The target is a DUF1330 domain-containing protein from a Gemmatimonadota bacterium.

Target sequence: MAVYKMIRIRVHDRDRCATYTRAASAALARHGGELLYQNERDAATRILVVRFPDAASSWAHQGDPEVQQALSTARGSFTRDIVALEGGP

Starting minibinder: MALMSRKDLYELLIELYEAMIEIMEKRGIDPEEIKRLLEELKRAKENGEDDLELILKGFAIVFQFFAYVYDKNGGGPFFSNNFVLSFYRD

Backbone model:
């Protein structure tokens, strides 16, 4: 059952946030994630919609060692608000 | 536990609804109902309202749009018993 995440990123430091964003995006493919929507790159507020095939894949992406290291390195460079929705049986 | 404020939730919804309208217009889908809900969300945010029912309805519609309209999966459930919502900030 698919999981959809609606993500708002408020960027405080563009370079550190970009490093995190690249790592998180690269990890999507490793965990079956797909980027369905993102607003324009230069906005200080970024809106993303991503889909994972199931909850386990979503959790594996969040727990991915490279994602977690990039998140730790980028701490303070952005705020991330996430709404996760899963539908169906 | 919800980590996002009511204002943060309205702001996210407003951004998502603007995105949905843009996609609908590009695809020739009538956005009138989504535009009406967008105005309702903007009023609720400006007035500082704490309307949980509107917020939950708002996210259910976003889910239907991306899961069934945008993704072209079609015919999927809109109803709340088919959704699990989680809100967090990090």
């Amino acid at each position: 059952m698919a999981v959809y995440k609606m993500i708002r990123i408020r960027v405080h430091d563009r370079d550190r946030c970009a490093t995190y964003t690249r790592a998180a995006s690269a990890a999507l493919a490793r965990h079956g994630g797909e980027l369905l929507y993102q607003n324009e790159r230069d906005a200080a507020t970024r809106i993303l919609v991503v889909r994972f095939p199931d909850a386990a894949s979503s959790w594996a992406h969040q727990g991915d060692p490279e994602v977690q290291q990039a998140l730790s390195t980028a701490r303070g460079s952005f705020t991330r608000d996430i709404v996760a929705l899963e539908g169906g049986p | 536990m919800a980590l996002m404020s009511r204002k943060d939730l309205y702001e996210l919804l407003i951004e998502l609804y603007e995105a949905m309208i843009e996609i609908m217009e590009k695809r020739g889908i009538d956005p009138e109902e989504i535009k009406r809900l967008l105005e309702e969300l903007k009023r609720a945010k400006e007035n500082g309202e704490d309307d949980l029912e509107l917020i939950l309805k708002g996210f259910a519609i976003v889910f239907q749009f991306f899961a069934y309209v945008y993704d072209k999966n079609g015919g999927g459930p809109f109803f709340s018993n088919n959704f699990v919502l989680s809100f967090y900030r990090d």

All structures and binding outcomes described here are computed predictions, not measurements.

The first variant combines D8S, N82S and F83Y. Binder Asp8, in the first helix, forms a salt bridge with target Arg8 but lies near the like-charged Asp81. Binder Asn82 makes a backbone hydrogen bond to target Gly88, and Phe83, on the binder's strand, grazes target Leu85 and Glu86. In silico the variant matches the starting design, which remains the incumbent. Ser8 hydrogen-bonds to target Arg10, Ser82 keeps the backbone bond, and Tyr83 rests on target Leu85, so gains and losses may cancel.

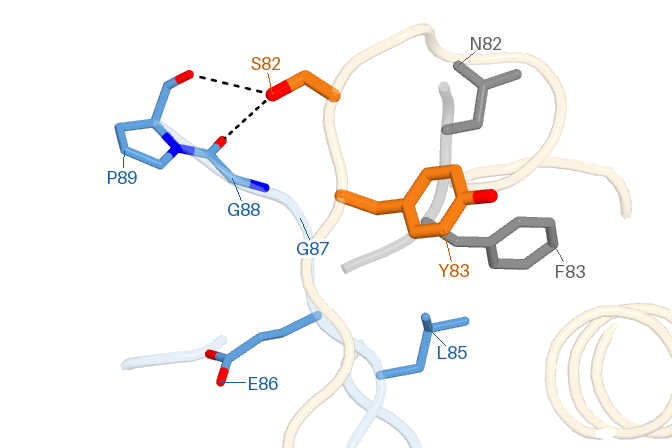
F83Y and N82S near target Leu85, Glu86 and Gly88, with old side chains gray, new ones orange and target residues blue. Each close-up shows one of several predicted models, with close polar atoms joined by dashes; the text goes by what most predictions agree on, which may be fewer bonds.

Y88L replaces a binder strand residue that meets target Ile82 through both its backbone and its side chain. This variant outperforms the incumbent in silico and takes its place. Leu88 keeps only the backbone bond, while binder Met4 reaches target Val83 and binder Phe66 reaches target Leu36. Other contacts lapse, and the exchange does not clearly explain the gain.

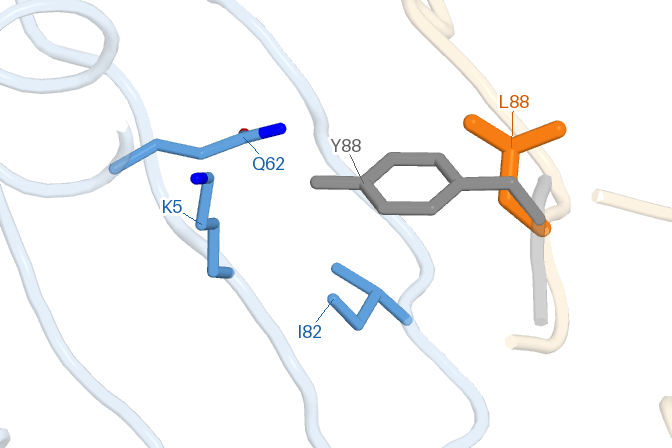
Y88L beside target Lys5, Gln62 and Ile82.

L88I changes the same position, whose leucine is backbone-bonded to target Ile82. It underperforms by a wide margin in silico, and no reliable binding mode emerges. Isoleucine branches closer to the backbone than leucine or tyrosine does and might crowd the paired strands, but there are no contacts to test that idea against.

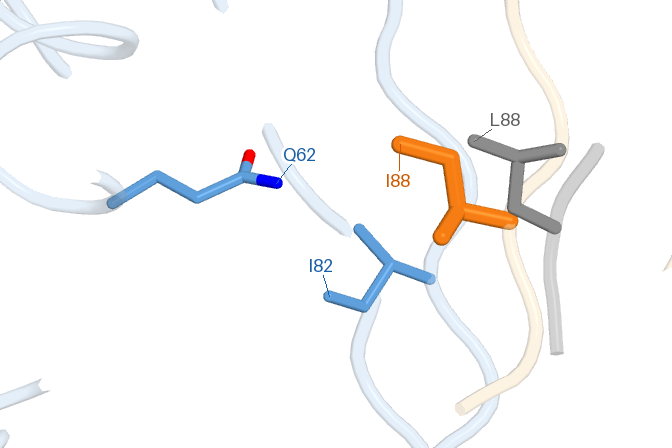
L88I with target Gln62 and Ile82.

L12E, A67I and S86H come together. Binder Leu12 lies against target Val83, Ala67 in the binder's third helix touches target Tyr4, and binder Ser86 pairs with the backbone of target Ala84. In silico the combination badly underperforms the incumbent. The model cannot place it with confidence. Burying a carboxylate against a valine is a plausible cost, although this variant cannot separate the replacements.

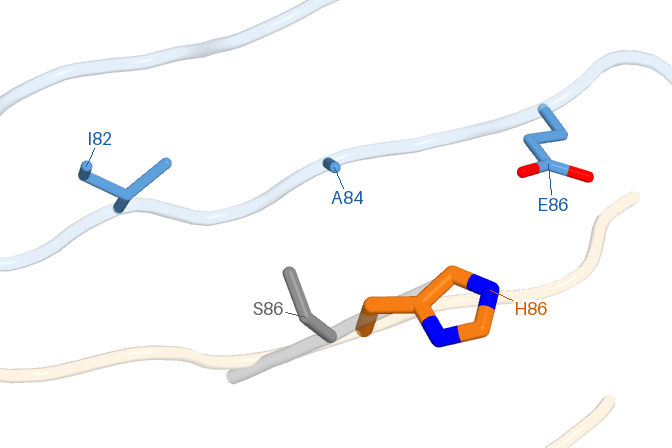
S86H near target Ile82, Ala84 and Glu86.

Next, V84R accompanies L88Y. In the incumbent, binder Val84 leans on target Leu85 and binder Leu88 bonds to the backbone of target Ile82. The pair underperforms in silico. Arg84 gains a backbone bond and a salt bridge with target Glu86, and Tyr88 again covers Ile82, but the contacts that binder Met4 and Phe66 acquired with Y88L disappear. Undoing that earlier replacement may account for the decline.

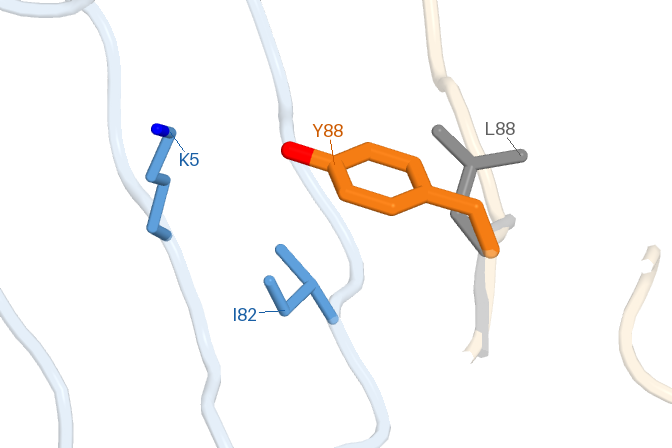
L88Y beside target Lys5 and Ile82.

D8E lengthens the binder aspartate that bridges to target Arg8, and F87L replaces the binder ring resting on target Val83. Conservative as both look, the variant underperforms severely in silico. It yields no dependable pose. The ring may be needed to fill the space over Val83, but the glutamate could also be responsible.

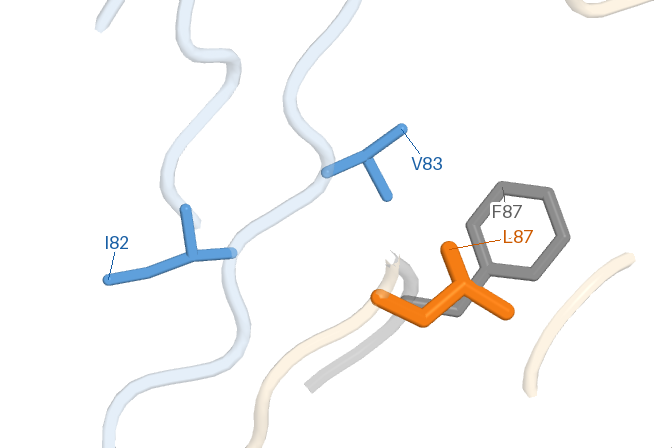
F87L next to target Ile82 and Val83.

A67I now appears alone, enlarging the binder side chain that touches target Tyr4. It runs level with the incumbent in silico and is not kept. Ile67 still meets Tyr4, but the binder shifts: its Glu15 and Glu22 bridge to target Arg8 and Arg41 respectively, while its Met4 and Leu12 leave target Val83. The earlier triple replacement therefore probably failed through L12E, S86H or the combination.

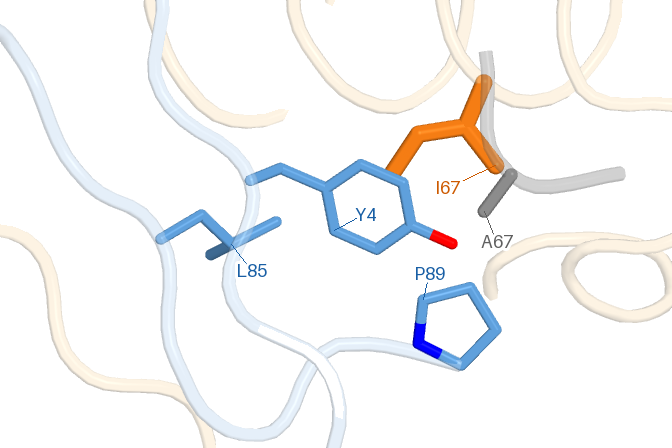
A67I with target Tyr4, Leu85 and Pro89.

E11Q removes the charge from a glutamate in the binder's first helix that forms a salt bridge with target Arg8. In silico, the variant underperforms. Gln11 only skims the arginine, which pairs with binder Glu15 instead. The lost attraction may matter in this pose, although the bridge also lapsed without penalty when A67I shifted the binder.

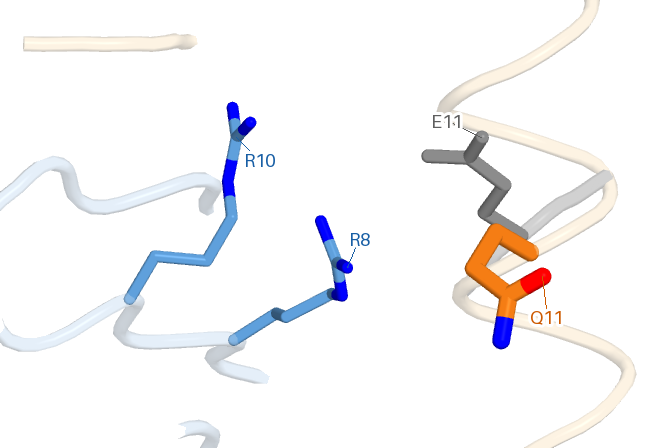
E11Q facing target Arg8 and Arg10.

Another variant brings together L12F, A19I and L88Y. Binder Leu12 contacts target Val83, Ala19 further along the helix contacts target Tyr37, and Leu88 holds the backbone of target Ile82. The variant outperforms the incumbent in silico, and all three replacements carry forward. In a shifted pose, Phe12 spreads across target Met6, Arg8, Asp81 and Val83, and Ile19 reaches target Arg41 and Ile47 as well as Tyr37. Tyr88 hydrogen-bonds to target Gln62, and binder Glu15 and Glu22 bridge to Arg41. Fuller hydrophobic coverage of the target's sheet is a likely reason, though no single replacement can be credited.

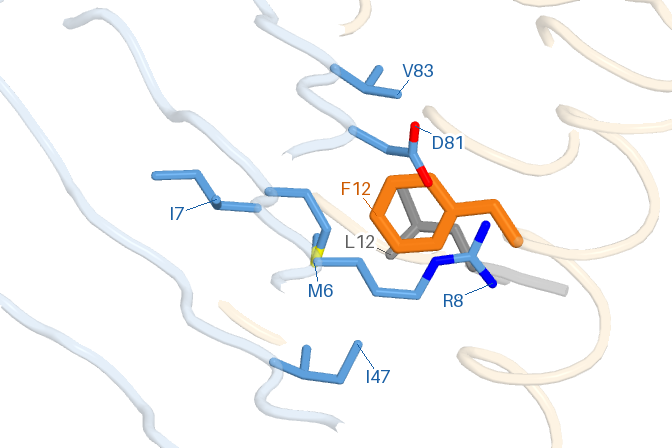
L12F among target Met6, Ile7, Arg8, Ile47, Asp81 and Val83.

E11P, V62A and F63W alter the binder's first and third helices. Glu11 by now has little contact with target Arg8, Val62 touches target Met6, and Phe63 nestles among target Tyr4, Lys5, Met6, Val83, Ala84 and Leu85. This set underperforms in silico. Ala62 scarcely reaches Met6, and Trp63 retains only Tyr4 and Leu85. Poorer packing around Met6 could explain the result, as could a proline disturbing the first helix.

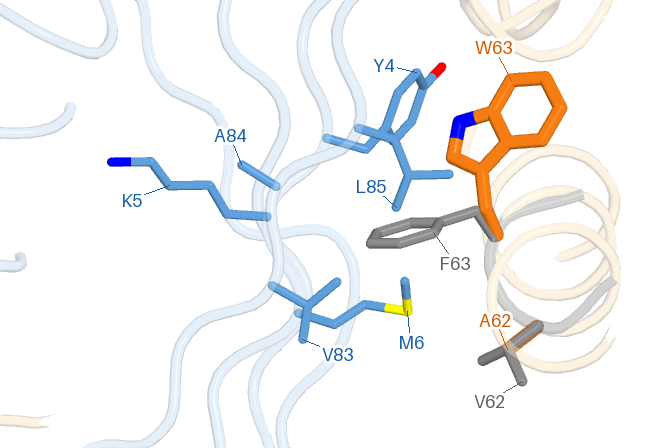
F63W and V62A against target Tyr4, Lys5, Met6, Val83, Ala84 and Leu85.

E15M is paired with A60R. Binder Glu15 forms salt bridges with target Arg8 and Arg41, whereas binder Ala60 has no persistent partner on the target. Outperforming the incumbent in silico, this variant succeeds it. Met15 lies along both arginines and reaches target Thr45 and Ile47, while Arg60 makes no lasting contact. Arginine has a long aliphatic stem, and covering those stems and Ile47 may be worth more than exposed salt bridges. An indirect contribution from Arg60 cannot be excluded.

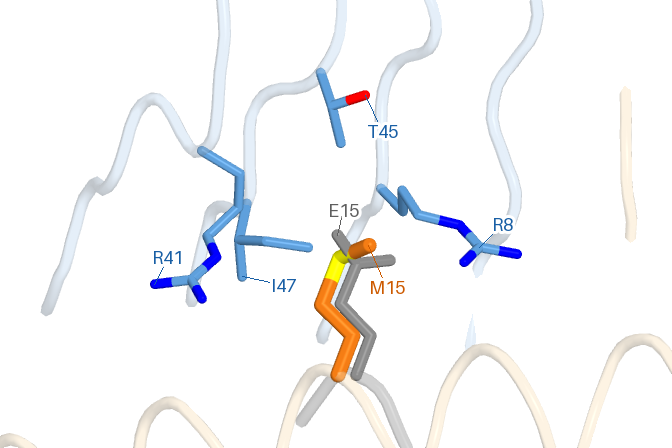
E15M among target Arg8, Arg41, Thr45 and Ile47.

A67I returns on this background, where binder Ala67 still touches target Tyr4. Here it outperforms in silico and becomes part of the incumbent. Ile67 has the same partner, so the contacts reveal little. The larger side chain may cover the tyrosine ring better, a benefit perhaps offset earlier by the shift in pose.

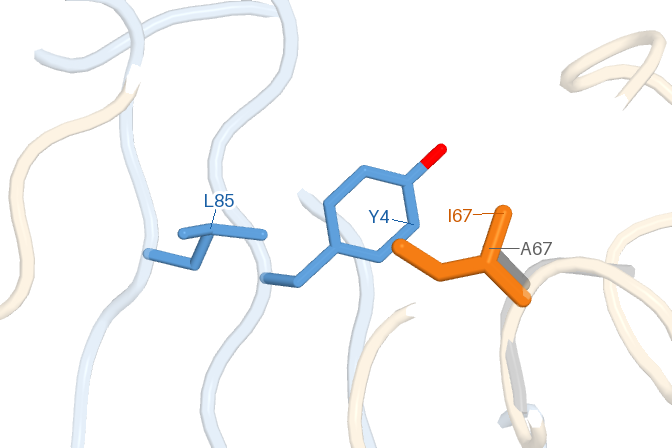
A67I beside target Tyr4 and Leu85.

V84R, on its own, replaces a binder strand residue whose backbone now bonds to target Glu86. In silico it neither outperforms nor underperforms, and the incumbent stands. Arg84 preserves the backbone bond but forms no salt bridge, which suggests that this position contributes mainly through its main chain.

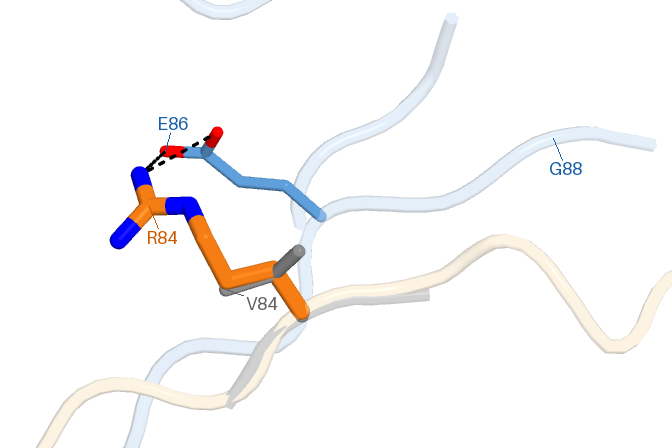
V84R near target Glu86 and Gly88.

F59Y adds a hydroxyl to the ring in the binder's third helix that sits against target Val83. The variant ties with the incumbent in silico and is set aside. Tyr59 makes the same contact, and its hydroxyl appears to find no partner on the target.

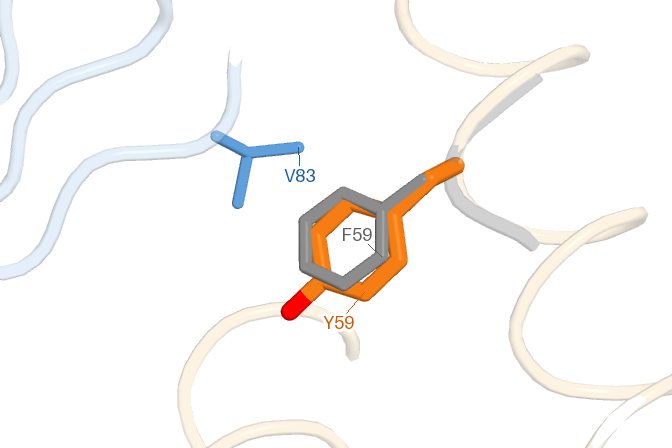
F59Y against target Val83.

D8A, F83L and D90S are tried together. Binder Asp8 only brushes target Arg8, and binder Phe83 lies across target Met1, Leu85, Glu86 and Gly87. Binder Asp90 holds target Arg80 by a backbone bond and a salt bridge. The result underperforms the incumbent in silico. Ala8 remains marginal, Leu83 loses Met1 and Glu86, and Ser90 trades the salt bridge for a hydrogen bond. Binder Phe66 also leaves target Met6. Weaker anchoring at either end of the strand could be responsible.

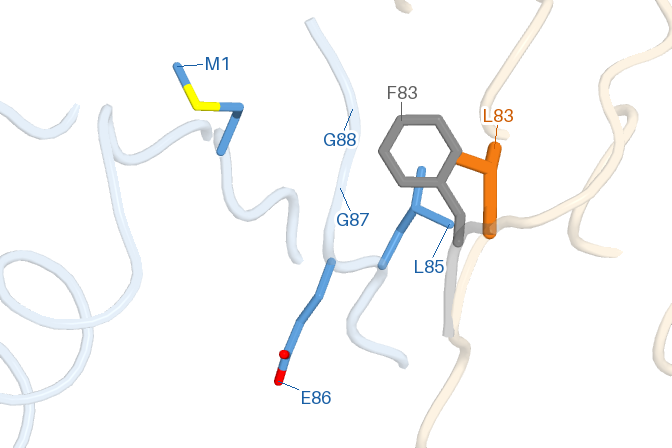
F83L with target Met1, Leu85, Glu86, Gly87 and Gly88.

F59Y and V84R are then combined, at the binder positions that meet target Val83 and the backbone of target Glu86. Performance in silico is essentially unchanged, so neither is adopted. Both contacts persist, with no sign that the replacements help each other.

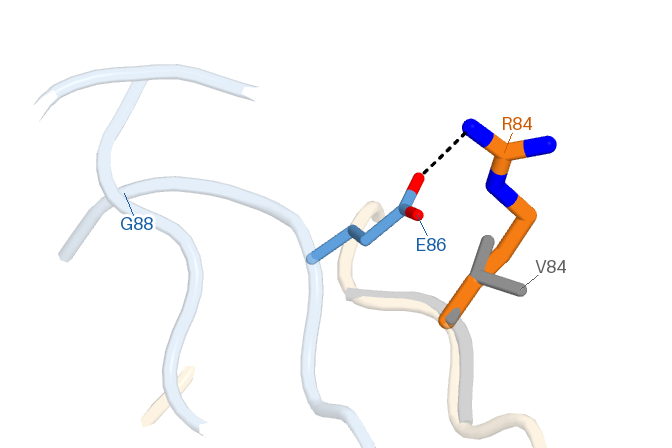
V84R, from the paired variant, near target Glu86 and Gly88.

F63D puts a short acid in place of the binder ring that spans target Tyr4 to Met6 and Val83 to Leu85. In silico this variant underperforms drastically. Asp63 reaches only Tyr4 and Leu85. Further along the binder, Phe66 loses target Met6, Tyr70 loses target Tyr37, and Asp71 loses its hydrogen bond to Tyr4. The replacement probably leaves a cavity and buries a charge. Since tryptophan also covered less of this patch, shape seems to matter alongside hydrophobicity.

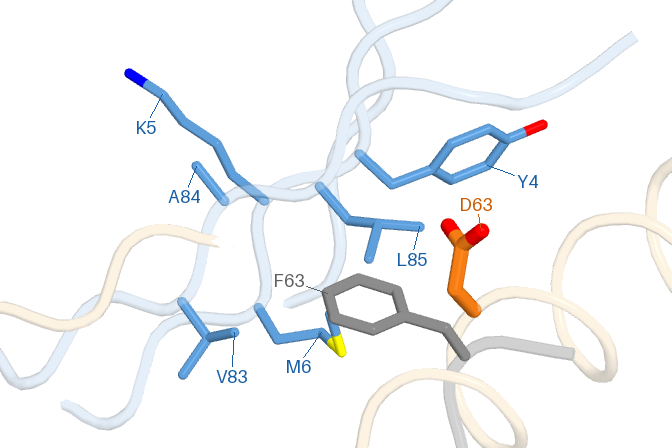
F63D among target Tyr4, Lys5, Met6, Val83, Ala84 and Leu85.

I19L joins V84R and D90S. Binder Ile19 contacts target Tyr37, Arg41 and Ile47, while binder Val84 and Asp90 engage target Glu86 and Arg80 respectively. The variant keeps pace with the incumbent in silico without displacing it. Leu19 exchanges Arg41 for target Asn39, and Arg84 and Ser90 keep their backbone bonds. The salt bridge to Arg80 thus looks dispensable, which points toward F83L or D8A as the cause of the earlier decline.

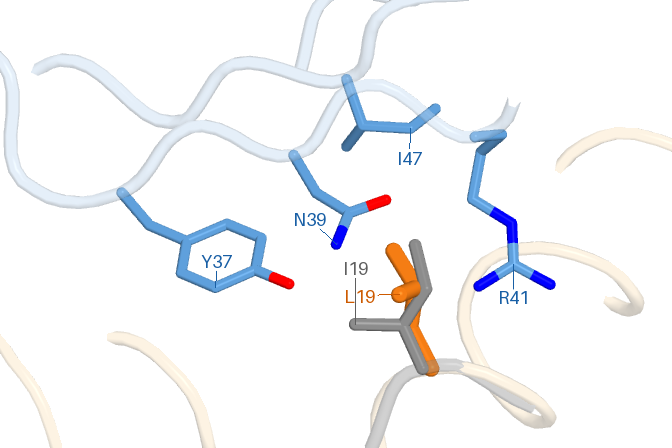
I19L beside target Tyr37, Asn39, Arg41 and Ile47.

The best design carries L12F, E15M, A19I, A60R and A67I, with position 88 back to tyrosine. It far outperforms the starting design in silico, and its interface is predicted with confidence.

Final minibinder: MALMSRKDLYEFLIMLYEIMIEIMEKRGIDPEEIKRLLEELKRAKENGEDDLELILKGFRIVFQFFIYVYDKNGGGPFFSNNFVLSFYRD

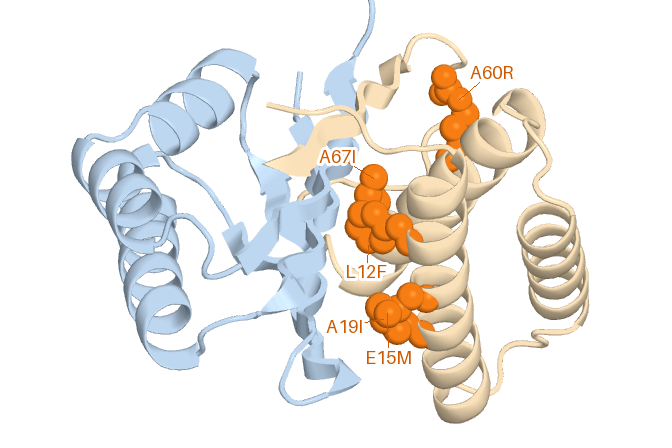
The final complex, with the target pale blue, the binder pale orange and side chains that differ from the start as orange spheres.

The predictions favor a binder that pairs a strand with the target's backbone from Arg80 to Gly88 and lays two helices across the adjoining sheet. The helices do best with substantial hydrophobic side chains. Binder Phe63 is the clearest anchor, filling the patch around target Tyr4, Met6 and Leu85, with Ile67 also against Tyr4 and Phe66 over Met6, Tyr37 and Val49. On the first helix, the favored set is phenylalanine at 12 over target Met6 and Val83, methionine at 15 along target Arg8 and Arg41, and isoleucine or leucine at 19 against target Tyr37 and Ile47, although each arrived with other replacements.

On the binder's strand, the predictions support keeping aromatic rings at 83 and 87, again on evidence from combined replacements, and tyrosine or leucine at 88. Positions 84 and 90 tolerate other side chains while their backbone bonds hold, and 59 accepts phenylalanine or tyrosine. Acidic binder residues suit the rim, as with Glu22 at target Arg41 and Asp71 at target Arg51, but a salt bridge does not always earn its place. The predictions argue against an acid at binder position 63 and probably at 12, against isoleucine at 88, and against thinning the packing around target Met6.